# A nanobody against a Deinococcus family 4 glycosyltransferase

The target is a glycosyltransferase family 4 protein from Deinococcus, possibly a single domain of it.

Target sequence: MSPLYRARPWPLRPRKNQLAAVWAARQASDLDFVFVGDMDSGGGRLAQQLARTQPNVQFWGRRWDMPDLYRAADVLLQPTLAENQSLVTLEALASGLPLVTTPIPAQRELVQDGQTGLLVPPQPALLARALRALAAHPEQARRYGAAAREWVLDHHSLDQTVGQVAQAFAEATQ

Starting nanobody, numbered sequentially along the chain: EVQLVESGGGLVQAGGSLRLSCVASGIIIEDYLLAWYRQPPGNERDWVATIVDDDLSYADSVKGRFTVSRDNAKNTLYLQMNSLEPEDTATYYCWDLDNLIWGQGTLVTVSS

The predicted pose of the binder on its target:
Amino acid sequence: MSPLYRARPWPLRPRKNQLAAVWAARQASDLDFVFVGDMDSGGGRLAQQLARTQPNVQFWGRRWDMPDLYRAADVLLQPTLAENQSLVTLEALASGLPLVTTPIPAQRELVQDGQTGLLVPPQPALLARALRALAAHPEQARRYGAAAREWVLDHHSLDQTVGQVAQAFAEATQ
Amino acid sequence: EVQLVESGGGLVQAGGSLRLSCVASGIIIEDYLLAWYRQPPGNERDWVATIVDDDLSYADSVKGRFTVSRDNAKNTLYLQMNSLEPEDTATYYCWDLDNLIWGQGTLVTVSS
Repeated sequence: MSPLYRARPWPLRPRKNQLAAVWAARQASDLDFVFVGDMDSGGGRLAQQLARTQPNVQFWGRRWDMPDLYRAADVLLQPTLAENQSLVTLEALASGLPLVTTPIPAQRELVQDGQTGLLVPPQPALLARALRALAAHPEQARRYGAAAREWVLDHHSLDQTVGQVAQAFAEATQ
Repeated sequence: EVQLVESGGGLVQAGGSLRLSCVASGIIIEDYLLAWYRQPPGNERDWVATIVDDDLSYADSVKGRFTVSRDNAKNTLYLQMNSLEPEDTATYYCWDLDNLIWGQGTLVTVSS
């Protein structure tokens, strides 16, 4: 059985709702949860404290190899309570990673529930149900990720950002 | 084998009412997250309403006009639609989150 990796948006702030993810991990003990990013906030420290006895939860700290992590993960869980347009969300979707997130306006603009990902209220039990549903239907999860990637590329937000970075690199090496 | 079958769609005049049904087989709906979605012609599917345990949630566009309920004895999810507007014209789908299953849809057309 391949391990299931999940990246979380950083920084860890109350609006990112990491505690709901830890409680979801308690209810989905057959799935592996990986938290990535700075855990120095009050919410991050509480999440680590609650997860001390959970063998299915790991905290990897801040990482600089996020594209590799998205490719290795099976699902991104982003149980955010408030968000503007998230770069982490856009990067994950462009990598073909299926998303479980909350039905707040910013996320509804990026995810079509039951077609390109799952929008669930931020209750731990509901988050766990969505994750287990994707784990039980891996081909459907891959279809969601593929459809989400296609949507993001059509709307060109990530392509414009990547193009700007590539242009900057080209100019710097001249 | 999980199946969801919607019914109750049809043509109705603006201001009218319809009740949609979603009959489930292969699950016991009391234990599952079920929702209604709709897809207007030429558009993407939009969330309408969700029932989880006894908690009901509605999209802003339908609050006060639509009511979701279930009858556990009939294993059936309902959507009562009142004060219908032409903008409510869509194919309505039943959704089971736990099994990632859609029903086949039932068409509602609201005429001016």

All structures and binding effects described here are predicted by computation, and none has been measured.

## Aspartates in the three CDRs

The first mutant carries D53E in the nanobody's CDR2, a swap that is predicted to be tolerated, with essentially no change in binding. D53 has no stable contact with the target, and neither does E53. Glutamate keeps the negative charge and extends it by one methylene group, which probably matters little when there is no partner for either side chain. The starting sequence remains the best design so far.

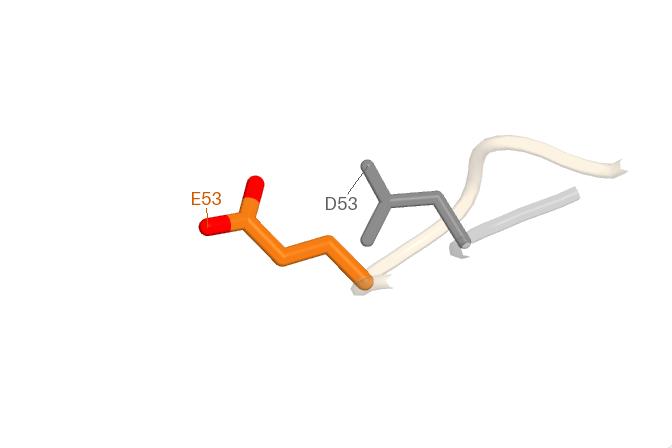
The D53E swap, with no target residue near enough to draw; close-ups show the old side chain in gray, the new one in orange and any target residues in blue. Only one of the repeated predictions is pictured each time, with dashes for its possible hydrogen bonds; the description keeps to bonds found in a majority of the models.

The swap D31Q, in CDR1, is predicted to leave binding about the same. D31 forms a hydrogen bond to the target's R129 through its backbone, whereas Q31 only grazes that arginine. Elsewhere, the nanobody's L100 loses its packing against the target's Y144. Neither contact appears to be decisive, and since the original hydrogen bond uses the main chain, the acidic side chain at 31 may contribute little. The swap is not kept.

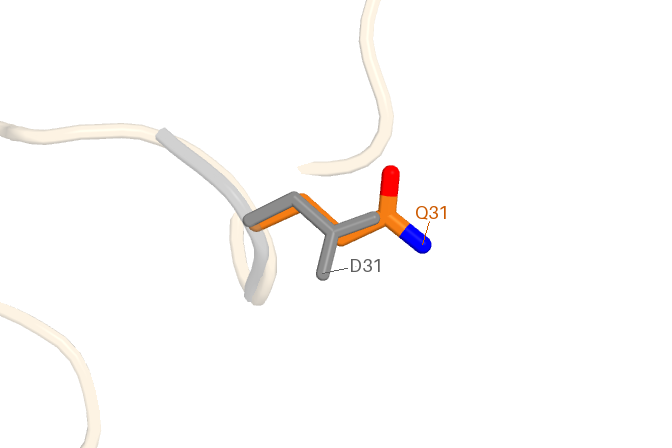
Position 31 with the D31Q swap, where no target residue lies close enough to be shown.

In CDR3, D98S is predicted to impair binding severely. D98 forms a salt bridge with the target's R129, pairing its carboxylate with the positively charged guanidinium group. With serine in its place, the nanobody has no reliable modelled position on the target. A serine hydroxyl can form hydrogen bonds, but it is uncharged and has a shorter reach, so loss of the ion pair is the likely cause.

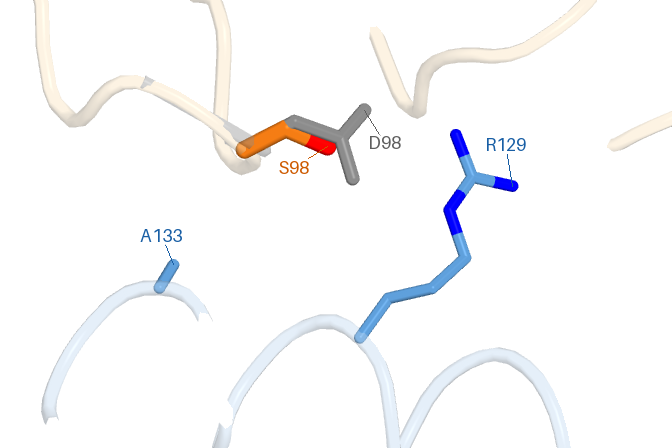
The D98S swap beside target residues R129 and A133.

D98A is also predicted to be highly damaging, and it too yields no dependable model of the complex. Alanine offers R129 only a methyl group. The polar and nonpolar replacements thus fare alike, which suggests that the negative charge they both lack is what matters. D98 stays, and the best design so far is still the starting one.

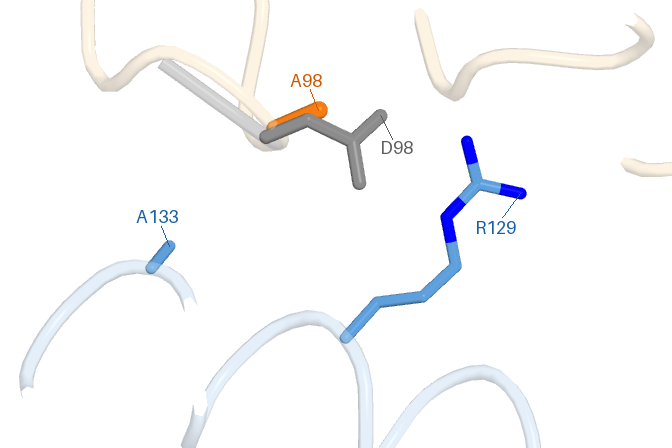
The D98A mutant overlaid on the earlier design's pose, with target residues R129 and A133.

## Position 100 in CDR3 and positions 32 and 33 in CDR1

A double mutant combines Y32R in CDR1 with L100W in CDR3 and is predicted to diminish binding greatly. Before the swaps, Y32 only brushes the target's R129, while L100 nestles among target residues L118, A133, L134, H137, Q140 and Y144. After them, no binding arrangement can be trusted. An arginine at 32 could repel R129, and a tryptophan at 100 could crowd the space that leucine occupies. This mutant alone cannot separate the two possibilities, and neither swap is kept.

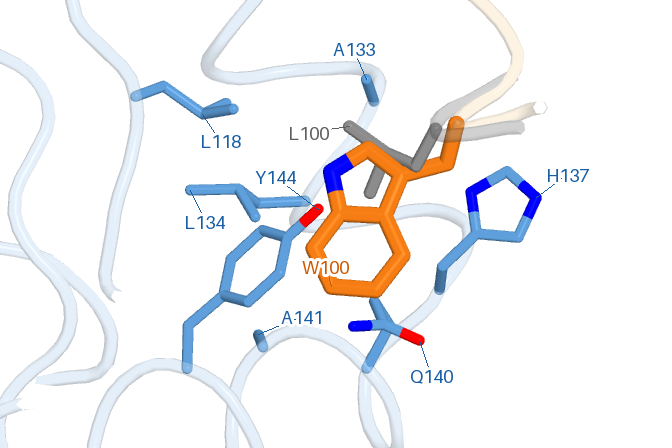
The L100W swap of the double mutant, shown among target residues L118, A133, L134, H137, Q140, A141 and Y144.

Shortening the same CDR3 side chain with L100A is predicted to impair binding sharply. The target's L118, A133 and L134 form a hydrophobic patch, bordered by the more polar H137, Q140 and Y144, and leucine's branched tip is well suited to covering it. The alanine mutant has no convincing docked structure. Its methyl group presumably reaches too little of this patch to hold the loop in place, so the swap is dropped.

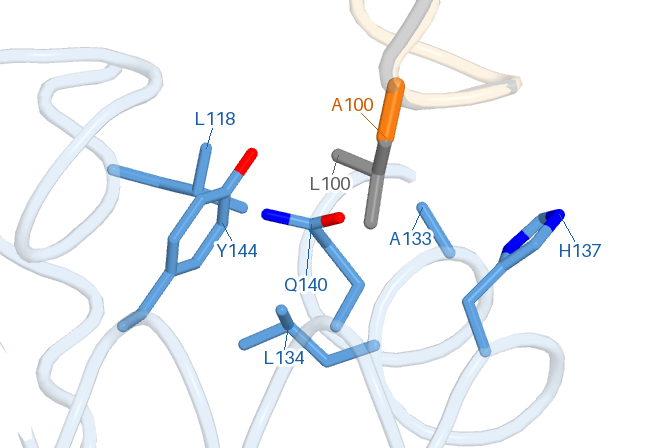
The L100A mutant superimposed on the earlier design's pose, near target residues L118, A133, L134, H137, Q140 and Y144.

On its own, L100W is predicted to be very damaging. The leucine's packing around the target's L118 and L134 again gives way to an uncertain placement of the nanobody. This swap is therefore enough to account for the double mutant's result, and the effect of Y32R remains unknown. Tryptophan offers ample hydrophobic surface, but its broad, rigid ring is probably too large for the site. Read alongside alanine, it points to a need for a side chain of intermediate size, and L100 is retained.

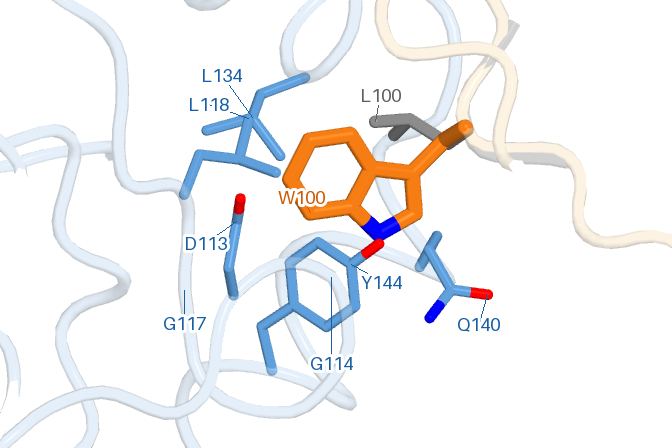
The single L100W mutant laid onto the earlier design's pose, with target residues including G114, L118, L134, Q140 and Y144.

The CDR1 swap Y32H is predicted to boost binding substantially. Like the tyrosine it replaces, H32 makes only glancing contact with the target's R129. Two packing contacts disappear elsewhere, that of the nanobody's E44 with target Q112 and that of L100 with target Y144. These changes do not explain the gain. The smaller ring might suit the conformation of CDR1, but that is conjecture. The Y32H mutant becomes the best design so far and the basis for further swaps.

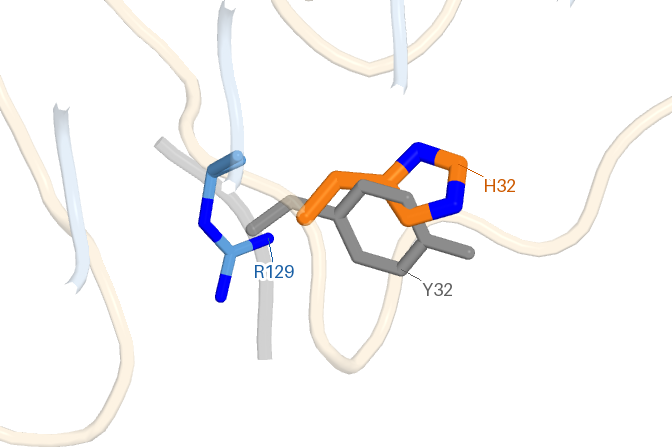
The Y32H swap next to the target's R129.

With H32 in place, pairing L33E in CDR1 with L100I in CDR3 is predicted to impair binding heavily. L33 lies at the fringe of the target's L126 and R129, and L100 still sits against L118, A133, L134, H137 and Q140. The double mutant cannot be placed on the target with any certainty. Glutamate might pair with R129, but it also brings a charge near the nonpolar L126, while isoleucine changes the shape presented to the hydrophobic patch. Either swap or both could be responsible, and both are discarded.

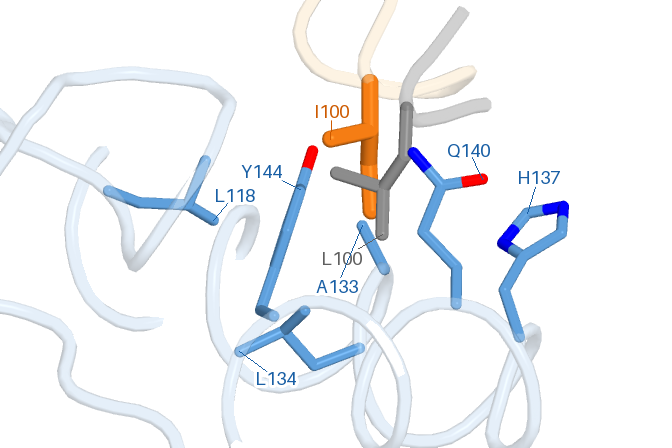
The L100I swap of the double mutant, with target residues L118, A133, L134, H137, Q140 and Y144.

L100V, made alone, is predicted to diminish binding drastically. Where leucine rests on the patch around the target's L118 and L134, valine gives no credible bound arrangement. Valine is aliphatic too, but it is one carbon smaller and branches at the β carbon, right beside the backbone. It probably cannot reach as far into the site as leucine, which branches one atom farther out. The Y32H mutant remains the best design so far.

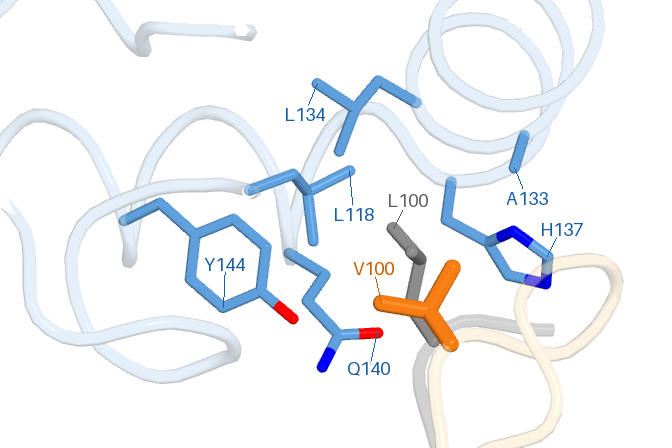
The L100V swap amid target residues L118, A133, L134, H137, Q140 and Y144.

## Position 55 in CDR2 and position 99 in CDR3

Together, D55T in CDR2 and N99S in CDR3 are predicted to improve binding. Neither aspartate nor threonine at 55 has a persistent contact with the target, and both asparagine and serine at 99 only skim the target's H137. The pair removes a negative charge and shortens the side chain between D98 and L100, but no new contact accounts for the benefit, and it cannot be assigned to either swap. Both are carried forward with Y32H in the new best design so far.

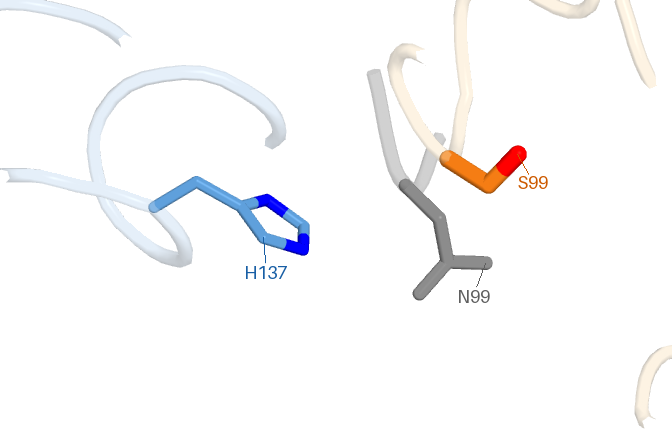
The N99S swap of the double mutant, beside the target's H137.

Changing position 99 again, with S99K, is predicted to impair binding. Lysine has the same marginal contact with the target's H137 as serine, so the contacts offer no clear reason. A long, positively charged side chain may be less welcome than a small neutral one here, perhaps because it competes with the target's R129 for the neighboring D98. Serine is retained.

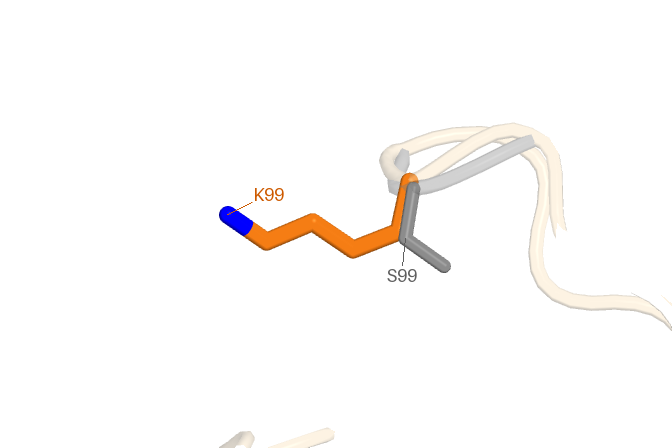
Position 99 with the S99K swap, with no target residue within drawing distance.

## The surfaces around the target's R129 and L118

The CDR1 swap L33Y is predicted to be strongly advantageous. In the best design so far, L33 makes only faint contact with the target's P121 and R129, whereas Y33 packs against V120, P121, L126 and R129. The nanobody's L97 and D98 also gain packing against R129, although framework residue W47 loses its contact with the target's R108.

An aromatic ring suits this surface because it can lie against proline and aliphatic side chains as well as the flat end of an arginine. Tyrosine seems to fill space that leucine leaves open, and it may help CDR1 and CDR3 close around R129 together. L33Y joins Y32H, D55T and N99S in the best design so far.

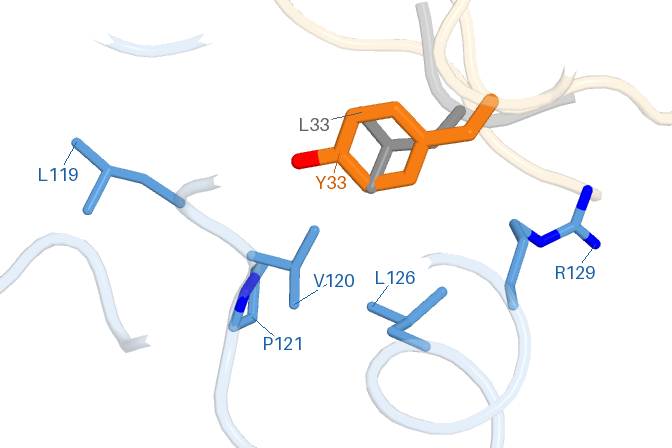
The L33Y swap with target residues L119, V120, P121, L126 and R129.

In this background, D98W is predicted to diminish binding profoundly. D98 now both packs against the target's R129 and forms the salt bridge with it, while the tryptophan mutant has no well-defined place on the target. An indole ring can stack on arginine, but that does not appear to substitute for the ion pair here. Serine, alanine and tryptophan differ widely in size and polarity, so their shared lack of negative charge is the simplest explanation for all three results. D98 is kept.

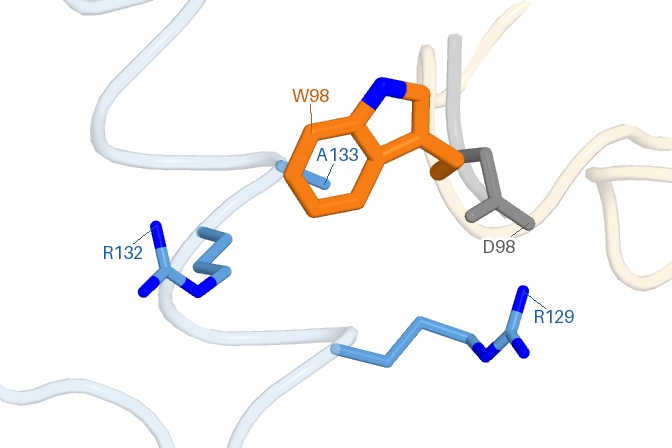
The D98W mutant overlaid on the earlier design's pose, with target residues R129, R132 and A133.

The single swap L100I is predicted to impair binding, though less severely than the other swaps at this position did in their earlier backgrounds. I100 keeps contact with the target's A133, L134, H137 and Q140 and gains Y144, but it loses L118. The nanobody's Y33 also stops packing against R129. Because isoleucine and leucine are isomers, the difference probably comes from shape, with β branching shifting the side chain away from L118. The milder outcome hints that L33E added to the earlier double mutant's loss, but the different backgrounds leave this uncertain. L100 stays.

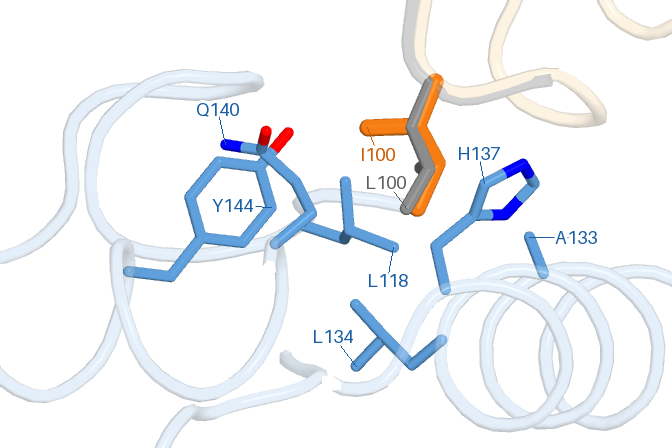
The single L100I swap among target residues L118, A133, L134, H137, Q140 and Y144.

## The interface as a whole

The best design overall carries Y32H, L33Y, D55T and N99S. It is predicted to bind far better than the starting nanobody, and its interface is modelled with confidence.

Final sequence: EVQLVESGGGLVQAGGSLRLSCVASGIIIEDHYLAWYRQPPGNERDWVATIVDDTLSYADSVKGRFTVSRDNAKNTLYLQMNSLEPEDTATYYCWDLDSLIWGQGTLVTVSS

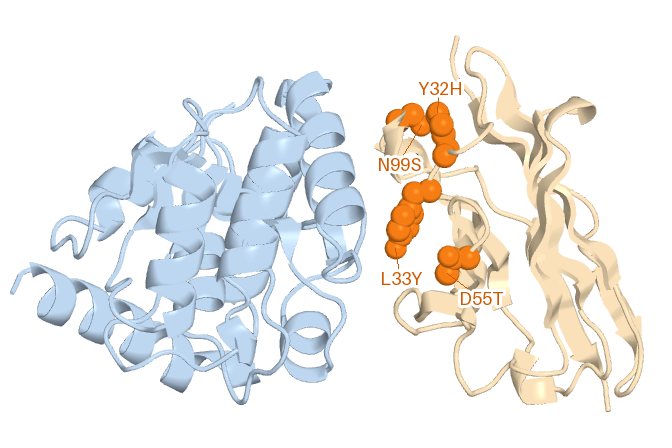
The whole final complex, with the target in pale blue, the nanobody in pale orange and the side chains that differ from the start as orange spheres.

The predictions favor a binder that surrounds the target's R129 and covers the nonpolar surfaces beside it. At nanobody position 98 they favor aspartate, for its salt bridge to R129. At 100 they favor leucine, whose length and branching appear to match the patch formed by the target's L118, A133 and L134. At 33 they favor tyrosine, with its ring against the target's V120, P121, L126 and R129.

Other modelled contacts support these positions, although no swap tests them. The nanobody's L97 packs against the target's L118, V120, R129 and A130, W95 against G114 and L118, and V52 against L126. Framework residues Y37, E44 and W102 form hydrogen bonds to the target's D113, Q112 and G114 backbone, respectively.

At the edge of the interface, the predictions favor histidine over tyrosine at 32, and threonine at 55 together with serine at 99, for reasons the contacts do not reveal. Positions 31 and 53 tolerate the swaps tried. The changes predicted to be worth avoiding are loss of the negative charge at 98, lysine at 99, and a smaller, bulkier or β-branched side chain at 100.